# Shaping a helical minibinder against a bacterial Nudix hydrolase domain-containing protein

The starting design was an 88-residue minibinder that laid its second helix across the target's C-terminal helix and the loops nearby, while its first helix reached in with charged side chains. The target was a bacterial Nudix hydrolase domain-containing protein, possibly just one domain of it. All structures and effects here came from a predictive model rather than measurement, and real binding may differ.

Target sequence: MNWQPPKTPYLTVDCIIRYKQGIVLIQRRHPPEGWALPGGFCEIGETVEDAVRRETREETGLELEGLKQFRVYSDPGRDSRFHSVSVVYTADGKGVLRGGSDAKVARVFKLDELPEEICFDHREIIEDYATCSAGL

Starting binder sequence: MTKEEEYEKLKKRADKLKARKDEILEKAFEEFKKEYGEDKAEELMSYYYMIINMAAIVHFKLGKLKEGKIPAEELEKALDDFEKKMNQ

Predicted structure:
């Protein structure tokens, strides 16, 4: 019997994209419904950086400058659907913001006017980012 | 002072500092727009991210204070830091 690697959590990426005077969130169409950071699964054959650029382009139409790994979020309960780990990035968004091909809505939100329903642990992630980037 | 009175006092301070931040950003935007045009001015507003993010921290903590999740002193420190930054 050939050795097989054990099952592991899903690897995902998300990005805090600075754009104009806020950050970009996308509206989820499936449960859990609400707003989320642009992101998705890291696919076989790509780096986490490639995944975040790909997911961002697909979901927002933006190219990313100054891509920087921020933190890894790995609480087993962060996603109620399954155990996932997110490698979170920050970047400056360039281009014209547009939704994805399936009529996903992408919008800019000022950090002091975030929407009420933010999915997963993404509100915690945004709050951590705001604290860190303010030099606190 | 009751906890409700303390919350309302800190909320009034937060609202005043937010209004001051908004005025600073509006003036900066108009200066950038005059010199570089609107599209470039919008891009350059990211230069003010530190002040924007401090205002966001105050906003987050104000909500948590109302919910009883943090002590008033924690919000007061965030307000002090925000005001100090805007005085620079």
């Amino acid at each position: 019997m050939n050795w097989q690697p054990p099952k592991t959590p899903y690897l995902t990426v998300d990005c805090i994209i600075r754009y104009k005077q806020g950050i970009v969130l996308i509206q989820r169409r499936h449960p859990p419904e609400g707003w989320a950071l642009p992101g998705g699964f890291c696919e076989i054959g790509e780096t986490v950086e490639d995944a975040v650029r790909r997911e961002t382009r697909e979901e927002t139409g933006l190219e990313l400058e100054g891509l920087k790994q921020f933190r890894v979020y790995s609480d087993p309960g962060r996603d109620s659907r399954f155990h996932s780990v997110s490698v979170v990035y920050t970047a400056d968004g360039k281009g014209v913001l547009r939704g994805g091909s399936d009529a996903k809505v992408a919008r800019v939100f000022k950090l002091d006017e975030l929407p009420e329903e933010i999915c997963f642990d993404h509100r915690e992630i945004i709050e951590d980012y705001a604290t860190c980037s303010a030099g606190l | 002072m009751t906890k409700e009175e303390e919350y309302e006092k800190l909320k009034k301070r937060a609202d005043k500092l937010k209004a001051r931040k908004d005025e600073i950003l509006e003036k900066a935007f108009e200066e950038f727009k005059k010199e570089y045009g609107e599209d470039k001015a919008e891009e350059l507003m990211s230069y003010y991210y530190m002040i924007i993010n401090m205002a966001a921290i105050v906003h987050f903590k104000l909500g948590k204070l109302k919910e009883g999740k943090i002590p008033a002193e924690e919000l007061e420190k965030a307000l002090d830091d925000f005001e100090k930054k805007m005085n620079q």

The middle of the interface was largely hydrophobic. On the binder's second helix, Met50 met target Ala134, Ala56 rested on target Leu111, Ile57 covered target Ala130, Thr131 and Leu136, and Phe60 lay against target Leu114 and Glu127. Around them, binder Lys18, Lys21, Glu43 and Lys64 formed salt bridges with target Glu113, Asp112, Lys94 and Glu127, respectively. Each variant was built on and compared with the baseline, meaning the best design up to that point.

## Ala56Leu

Ala56Leu, in the binder's second helix, sharply decreased predicted affinity. Alanine's methyl group had sat against target Leu111, and with leucine the binder could no longer be placed reliably. Two leucines often pair well, but there may have been no room for a larger side chain here.

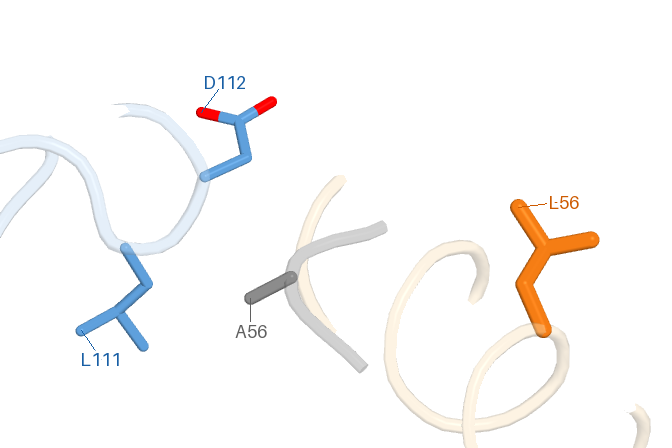
Ala56Leu overlaid on the earlier design's pose near target Leu111 and Asp112, with the old side chain in gray, the new one in orange and target residues in blue. Here and below, any dashes link polar atoms that lie close in one sampled model; the text goes by what most predictions agree on, which may be fewer bonds.

## Phe60Leu

One helical turn along, Phe60Leu was predicted to impair binding. The ring had leaned on target Leu114 and Glu127, whereas the variant had no dependable docking position. Leucine kept the hydrophobic character, so the missing feature was perhaps the ring's broad, flat surface.

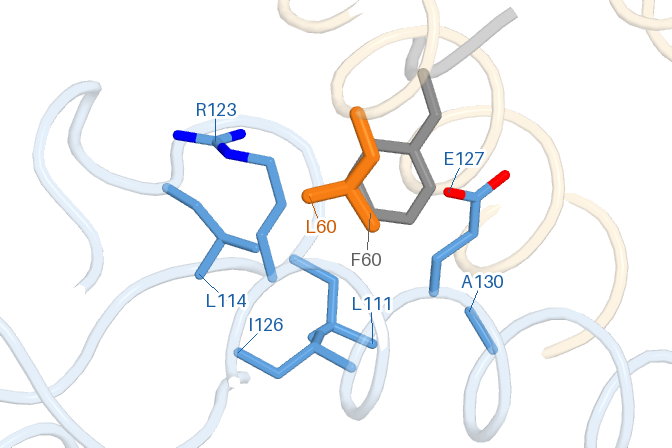
Phe60Leu among target Leu111, Leu114, Arg123, Ile126, Glu127 and Ala130.

## Phe60Val

With Phe60Val, computed binding went down steeply. The binder's placement was too uncertain to show new contacts. Valine, short and a relatively poor helix former, probably could not span the space between target Leu114 and Glu127 as phenylalanine had.

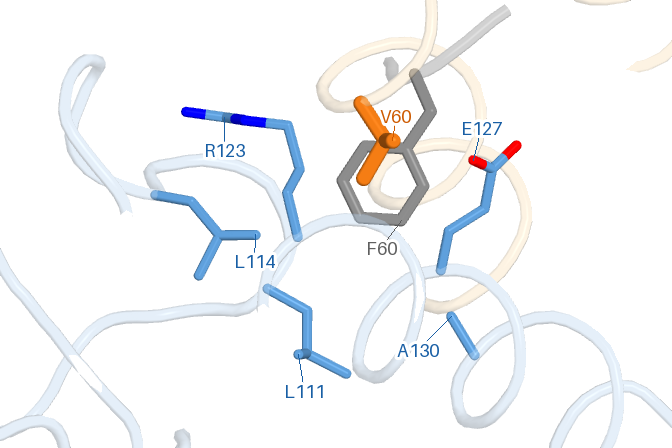
Phe60Val with target Leu111, Leu114, Arg123, Glu127 and Ala130.

## Ala55Arg

The predicted effect of Ala55Arg, also in the second helix, was strongly negative. Alanine had only grazed target Asp112. Arginine could in principle pair with that acid, but no trustworthy complex emerged, suggesting that its bulk did not fit at this position.

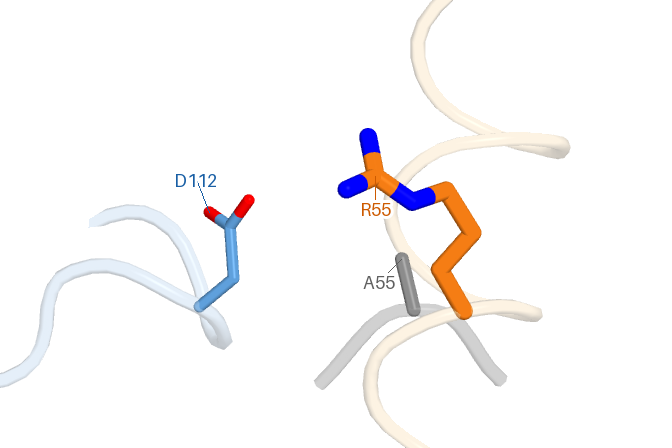
Ala55Arg beside target Asp112.

## Lys21Met

In the binder's first helix, Lys21Met was predicted to be highly deleterious. Lysine had formed a salt bridge with target Asp112, and after the substitution the binding mode was unresolved. Methionine is similarly long and flexible but uncharged, which pointed to the charge as the useful feature.

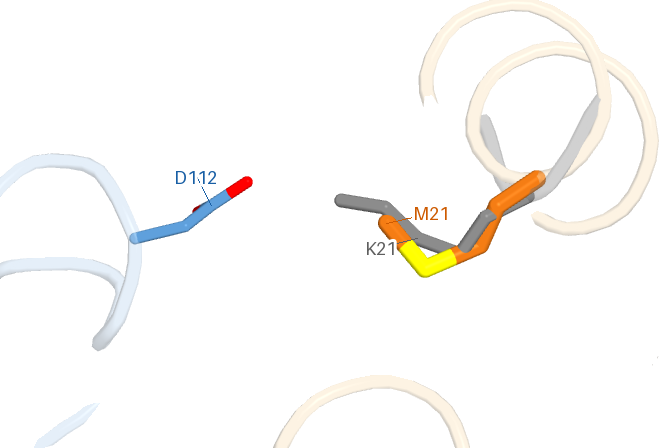
Lys21Met next to target Asp112.

## Ala56Val

Predicted affinity decreased greatly with Ala56Val. Alanine's contact with target Leu111 gave way to a complex with no well-defined arrangement. Taken with the leucine variant, this suggested a close approach between the proteins that left space for little more than a methyl group.

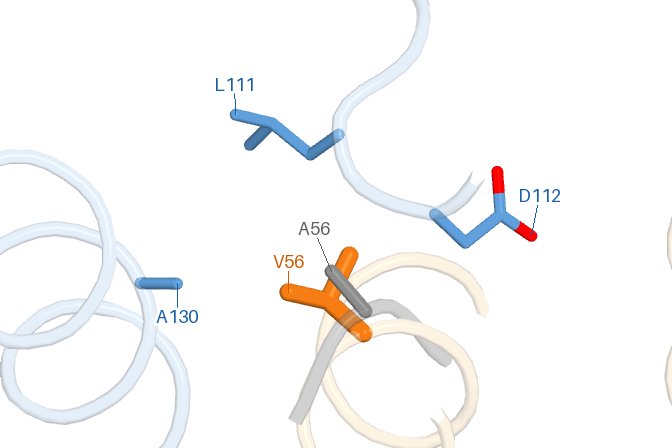
Ala56Val near target Leu111, Asp112 and Ala130.

## Phe60Met

Phe60Met was predicted to impair binding severely. The model could not settle where the binder sat once the ring against target Leu114 and Glu127 was gone. A flexible methionine was presumably a poor stand-in for a rigid aromatic face.

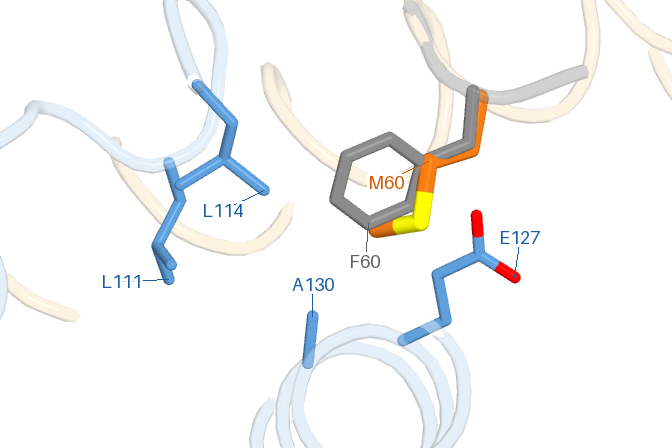
Phe60Met among target Leu111, Leu114, Glu127 and Ala130.

## Glu42Thr

Near the start of the second helix, Glu42Thr had a negative predicted effect. Glutamate had lain against target Lys20, while the threonine variant's position was doubtful. Losing a negative charge beside that lysine was one plausible cause.

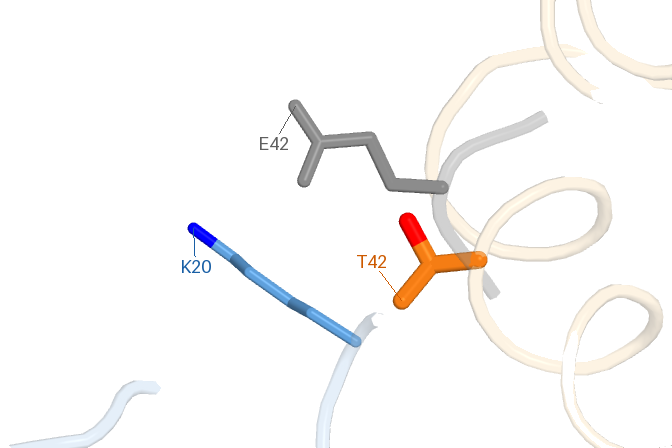
Glu42Thr beside target Lys20.

## Lys18Tyr

Computed binding went far down with Lys18Tyr in the first helix. Lysine had made a salt bridge with target Glu113, and the variant could not be docked with any assurance. A neutral, bulky tyrosine probably offered nothing to replace that attraction.

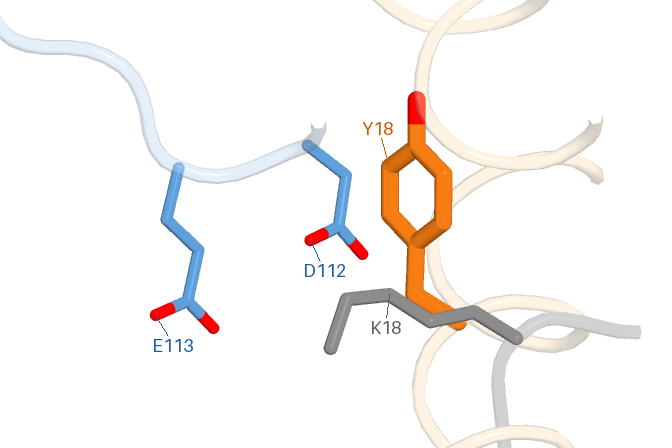
Lys18Tyr near target Asp112 and Glu113.

## Glu43Leu

Glu43Leu, early in the second helix, was predicted to be deleterious. It removed the acid that had paired with target Lys94 and left the binder's orientation unclear. Leucine suits a helix well, but it likely made a poor partner for a charged neighbor.

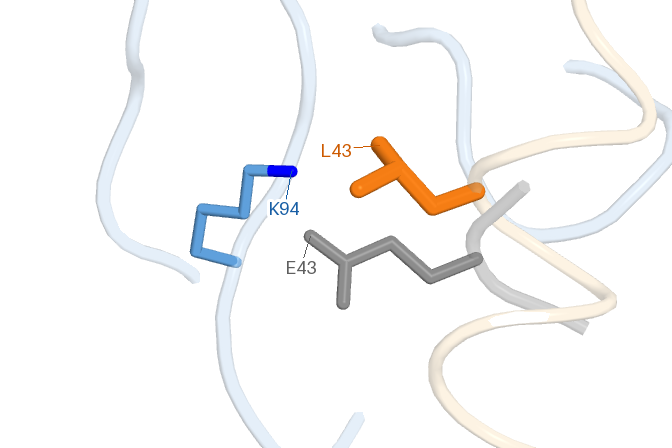
Glu43Leu with target Lys94.

## Phe60His

Phe60His brought a large decrease in predicted affinity. No reliable contacts replaced those with target Leu114 and Glu127. Histidine's ring is smaller and more polar than phenylalanine's, so aromatic character alone seemed insufficient. The starting design was still the baseline.

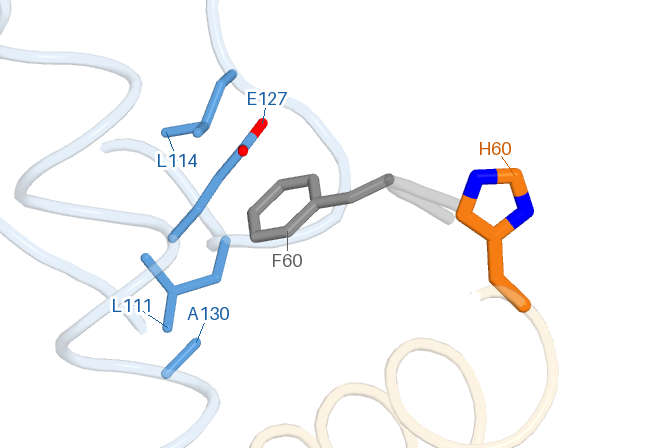
Phe60His overlaid on the earlier design's pose, with target Leu111, Leu114, Glu127 and Ala130.

## Asn53His

Asn53His, midway along the second helix, greatly increased predicted affinity. Asparagine had only brushed target Leu111, Tyr129, Ala130, Ser133 and Ala134, whereas histidine pressed against Leu111, Tyr129 and Ala130. Its ring appeared to occupy an underfilled, mostly nonpolar space between the target's loop and helix. This variant became the baseline.

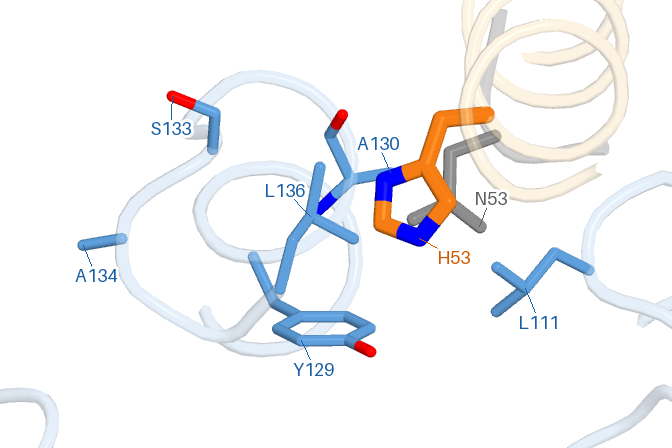
Asn53His among target Leu111, Tyr129, Ala130, Ser133, Ala134 and Leu136.

## Phe60Met alongside His53

On the baseline carrying His53, Phe60Met had a strongly negative predicted effect. This time the new contacts could be read. Methionine stayed against target Glu127 and reached Ile126 and Ala130, but gave up Leu114. It thus touched only the target's helix, and the ring's value may have lain in bridging that helix and the loop.

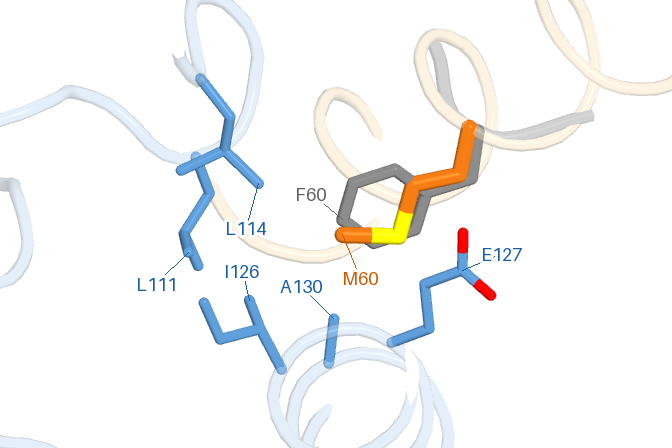
Phe60Met with target Leu111, Leu114, Ile126, Glu127 and Ala130.

## His59Arg

Computed binding went up with His59Arg in the second helix. Both side chains rested on target Asp112, and no salt bridge appeared, so the contacts did not explain the gain. A positive charge may simply have suited this acidic loop. Arg59 joined His53 in the baseline.

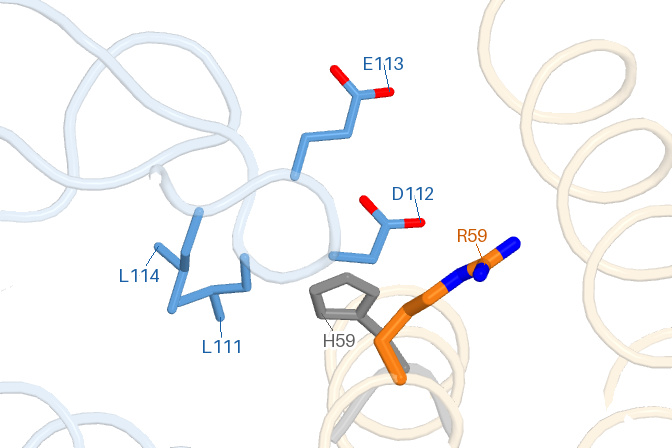
His59Arg near target Leu111, Asp112, Glu113 and Leu114.

## His53Phe

His53Phe was predicted to improve binding. In the current baseline, histidine lay against target Leu111, Tyr129, Ala130 and Ser133, and phenylalanine kept the same partners. A turn away, binder Tyr49 gained a contact with target Arg18. A nonpolar ring probably matched this site better, though the new tyrosine contact may also have contributed. Phe53 was carried forward with Arg59.

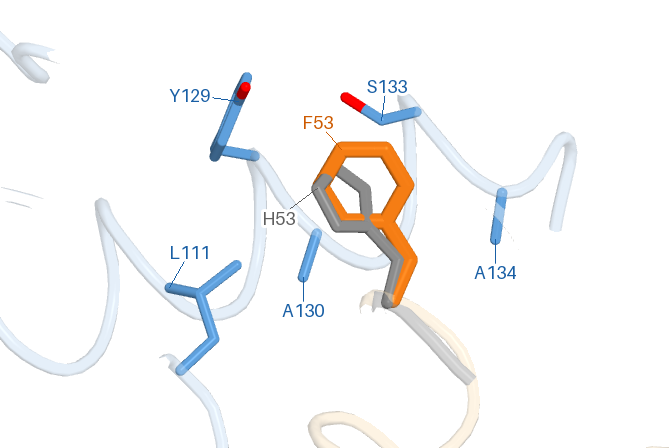
His53Phe among target Leu111, Tyr129, Ala130, Ser133 and Ala134.

## Phe60Val alongside Phe53 and Arg59

Made on this baseline, Phe60Val decreased predicted affinity. Phenylalanine had covered target Leu114, Glu127 and Ala130, of which valine retained only Glu127. Binder Phe53 also traded target Ala130 for Ala134, and binder Lys64 lost its salt bridge with target Glu127. Shrinking one side chain seemed to change how its neighbors sat, and the substitution was dropped.

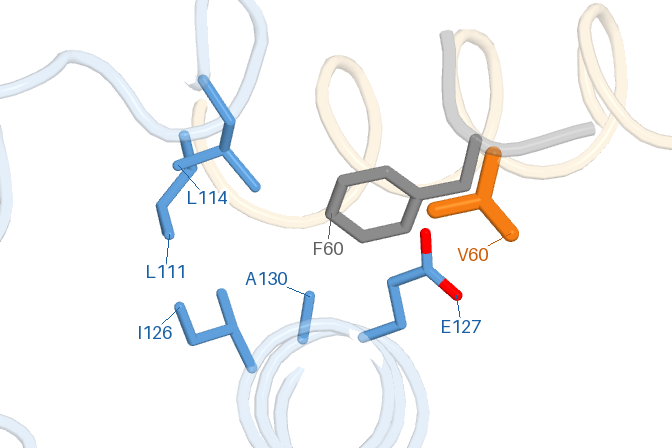
Phe60Val with target Leu111, Leu114, Ile126, Glu127 and Ala130.

## Glu42Asp

Glu42Asp was predicted to be about neutral. In the baseline, glutamate leaned on target Lys20 and formed a hydrogen bond with target Gln21. The shorter aspartate made a salt bridge with Lys20 instead. The two arrangements were apparently of similar worth, and the baseline kept Glu42.

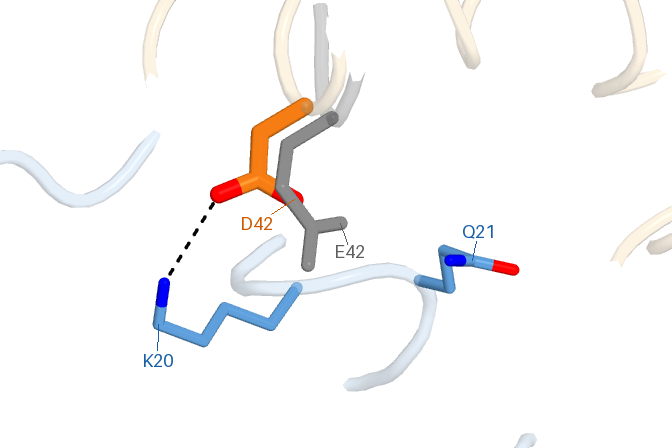
Glu42Asp beside target Lys20 and Gln21.

## Arg59Asn

Arg59Asn sent computed binding sharply down. Asparagine still touched target Asp112, as arginine had, but binder Lys18 lost both its packing and its salt bridge with target Glu113, and binder Phe60 came away from target Ala130. The short, neutral amide may have supported the binder less well against the acidic loop. Arg59 stayed.

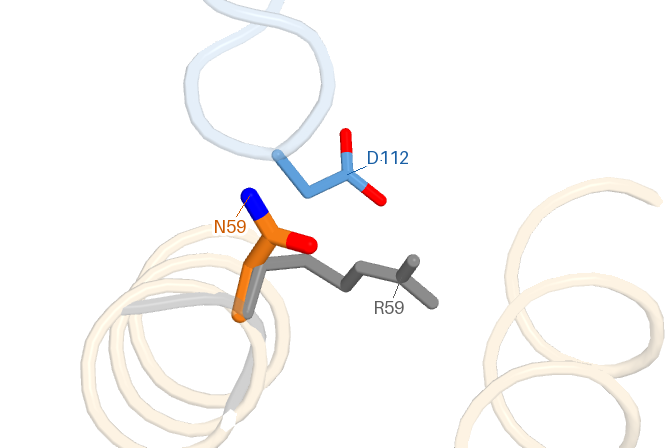
Arg59Asn next to target Asp112.

## Phe53Tyr

With Phe53Tyr, predicted affinity was essentially unchanged. Tyrosine preserved the contacts with target Leu111, Tyr129, Ala130 and Ser133 and added a hydrogen bond to Tyr129. That bond perhaps only repaid the cost of taking a hydroxyl group out of water. The baseline retained Phe53.

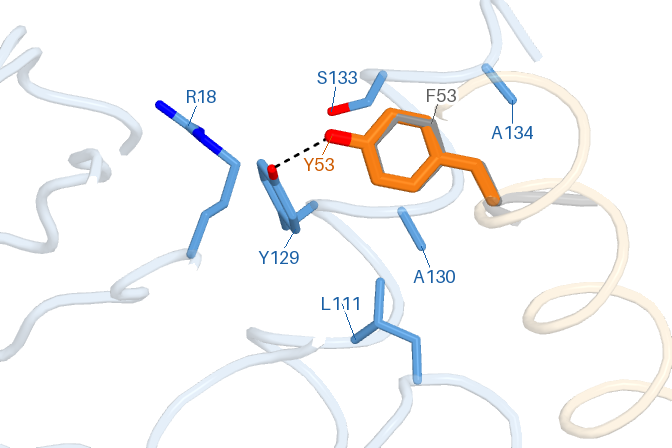
Phe53Tyr among target Arg18, Leu111, Tyr129, Ala130, Ser133 and Ala134.

## The design with Asn53Phe and His59Arg

The best design overall carried Asn53Phe, reached by way of histidine, and His59Arg. Its predicted affinity was far above that of the starting design, and its interface was modelled with confidence.

Final binder sequence: MTKEEEYEKLKKRADKLKARKDEILEKAFEEFKKEYGEDKAEELMSYYYMIIFMAAIVRFKLGKLKEGKIPAEELEKALDDFEKKMNQ

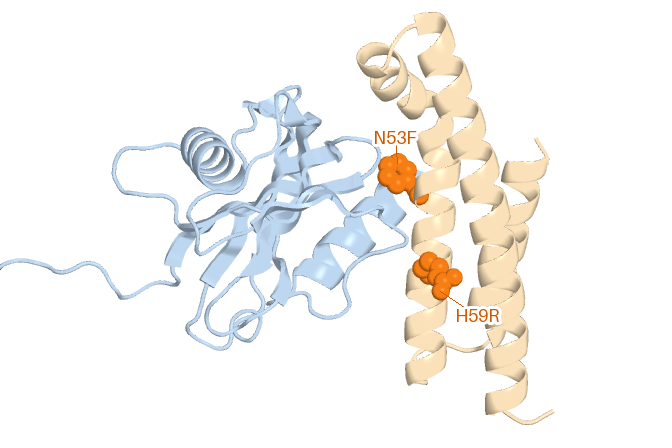
The whole final complex, with the target in pale blue, the binder in pale orange and the side chains introduced by Asn53Phe and His59Arg as orange spheres.

## What this target wanted from a binder

The predictions favored a helix presenting two aromatic side chains between the target's Leu111 to Leu114 loop and its C-terminal helix. At binder position 53, histidine did far better than asparagine and phenylalanine better still, with tyrosine about its equal. At binder position 60, phenylalanine was preferred to leucine, valine, methionine and histidine. Between these rings, the predictions favored keeping binder Ala55 and Ala56 small. Binder Met45, Tyr49, Met50 and Ile57 added packing, but were never varied.

Around that core, the model favored complementary charges: binder Lys18, Lys21 and Arg59 facing target Asp112 and Glu113, and either glutamate or aspartate at binder position 42 facing target Lys20. Binder Lys64 paired with target Glu127, though it was not itself tested. Binder Glu43 was preferred to leucine, even though its initial salt bridge was absent from the final interface. Binder Asp22 remained close to the like charges of target Asp112 and Glu113, a possible repulsion that no variant explored.

For predicted binding, the changes to avoid in the binder were added bulk at positions 55 and 56, a smaller or more flexible side chain at 60, and removal of the charges at 18, 21, 42, 43 and 59.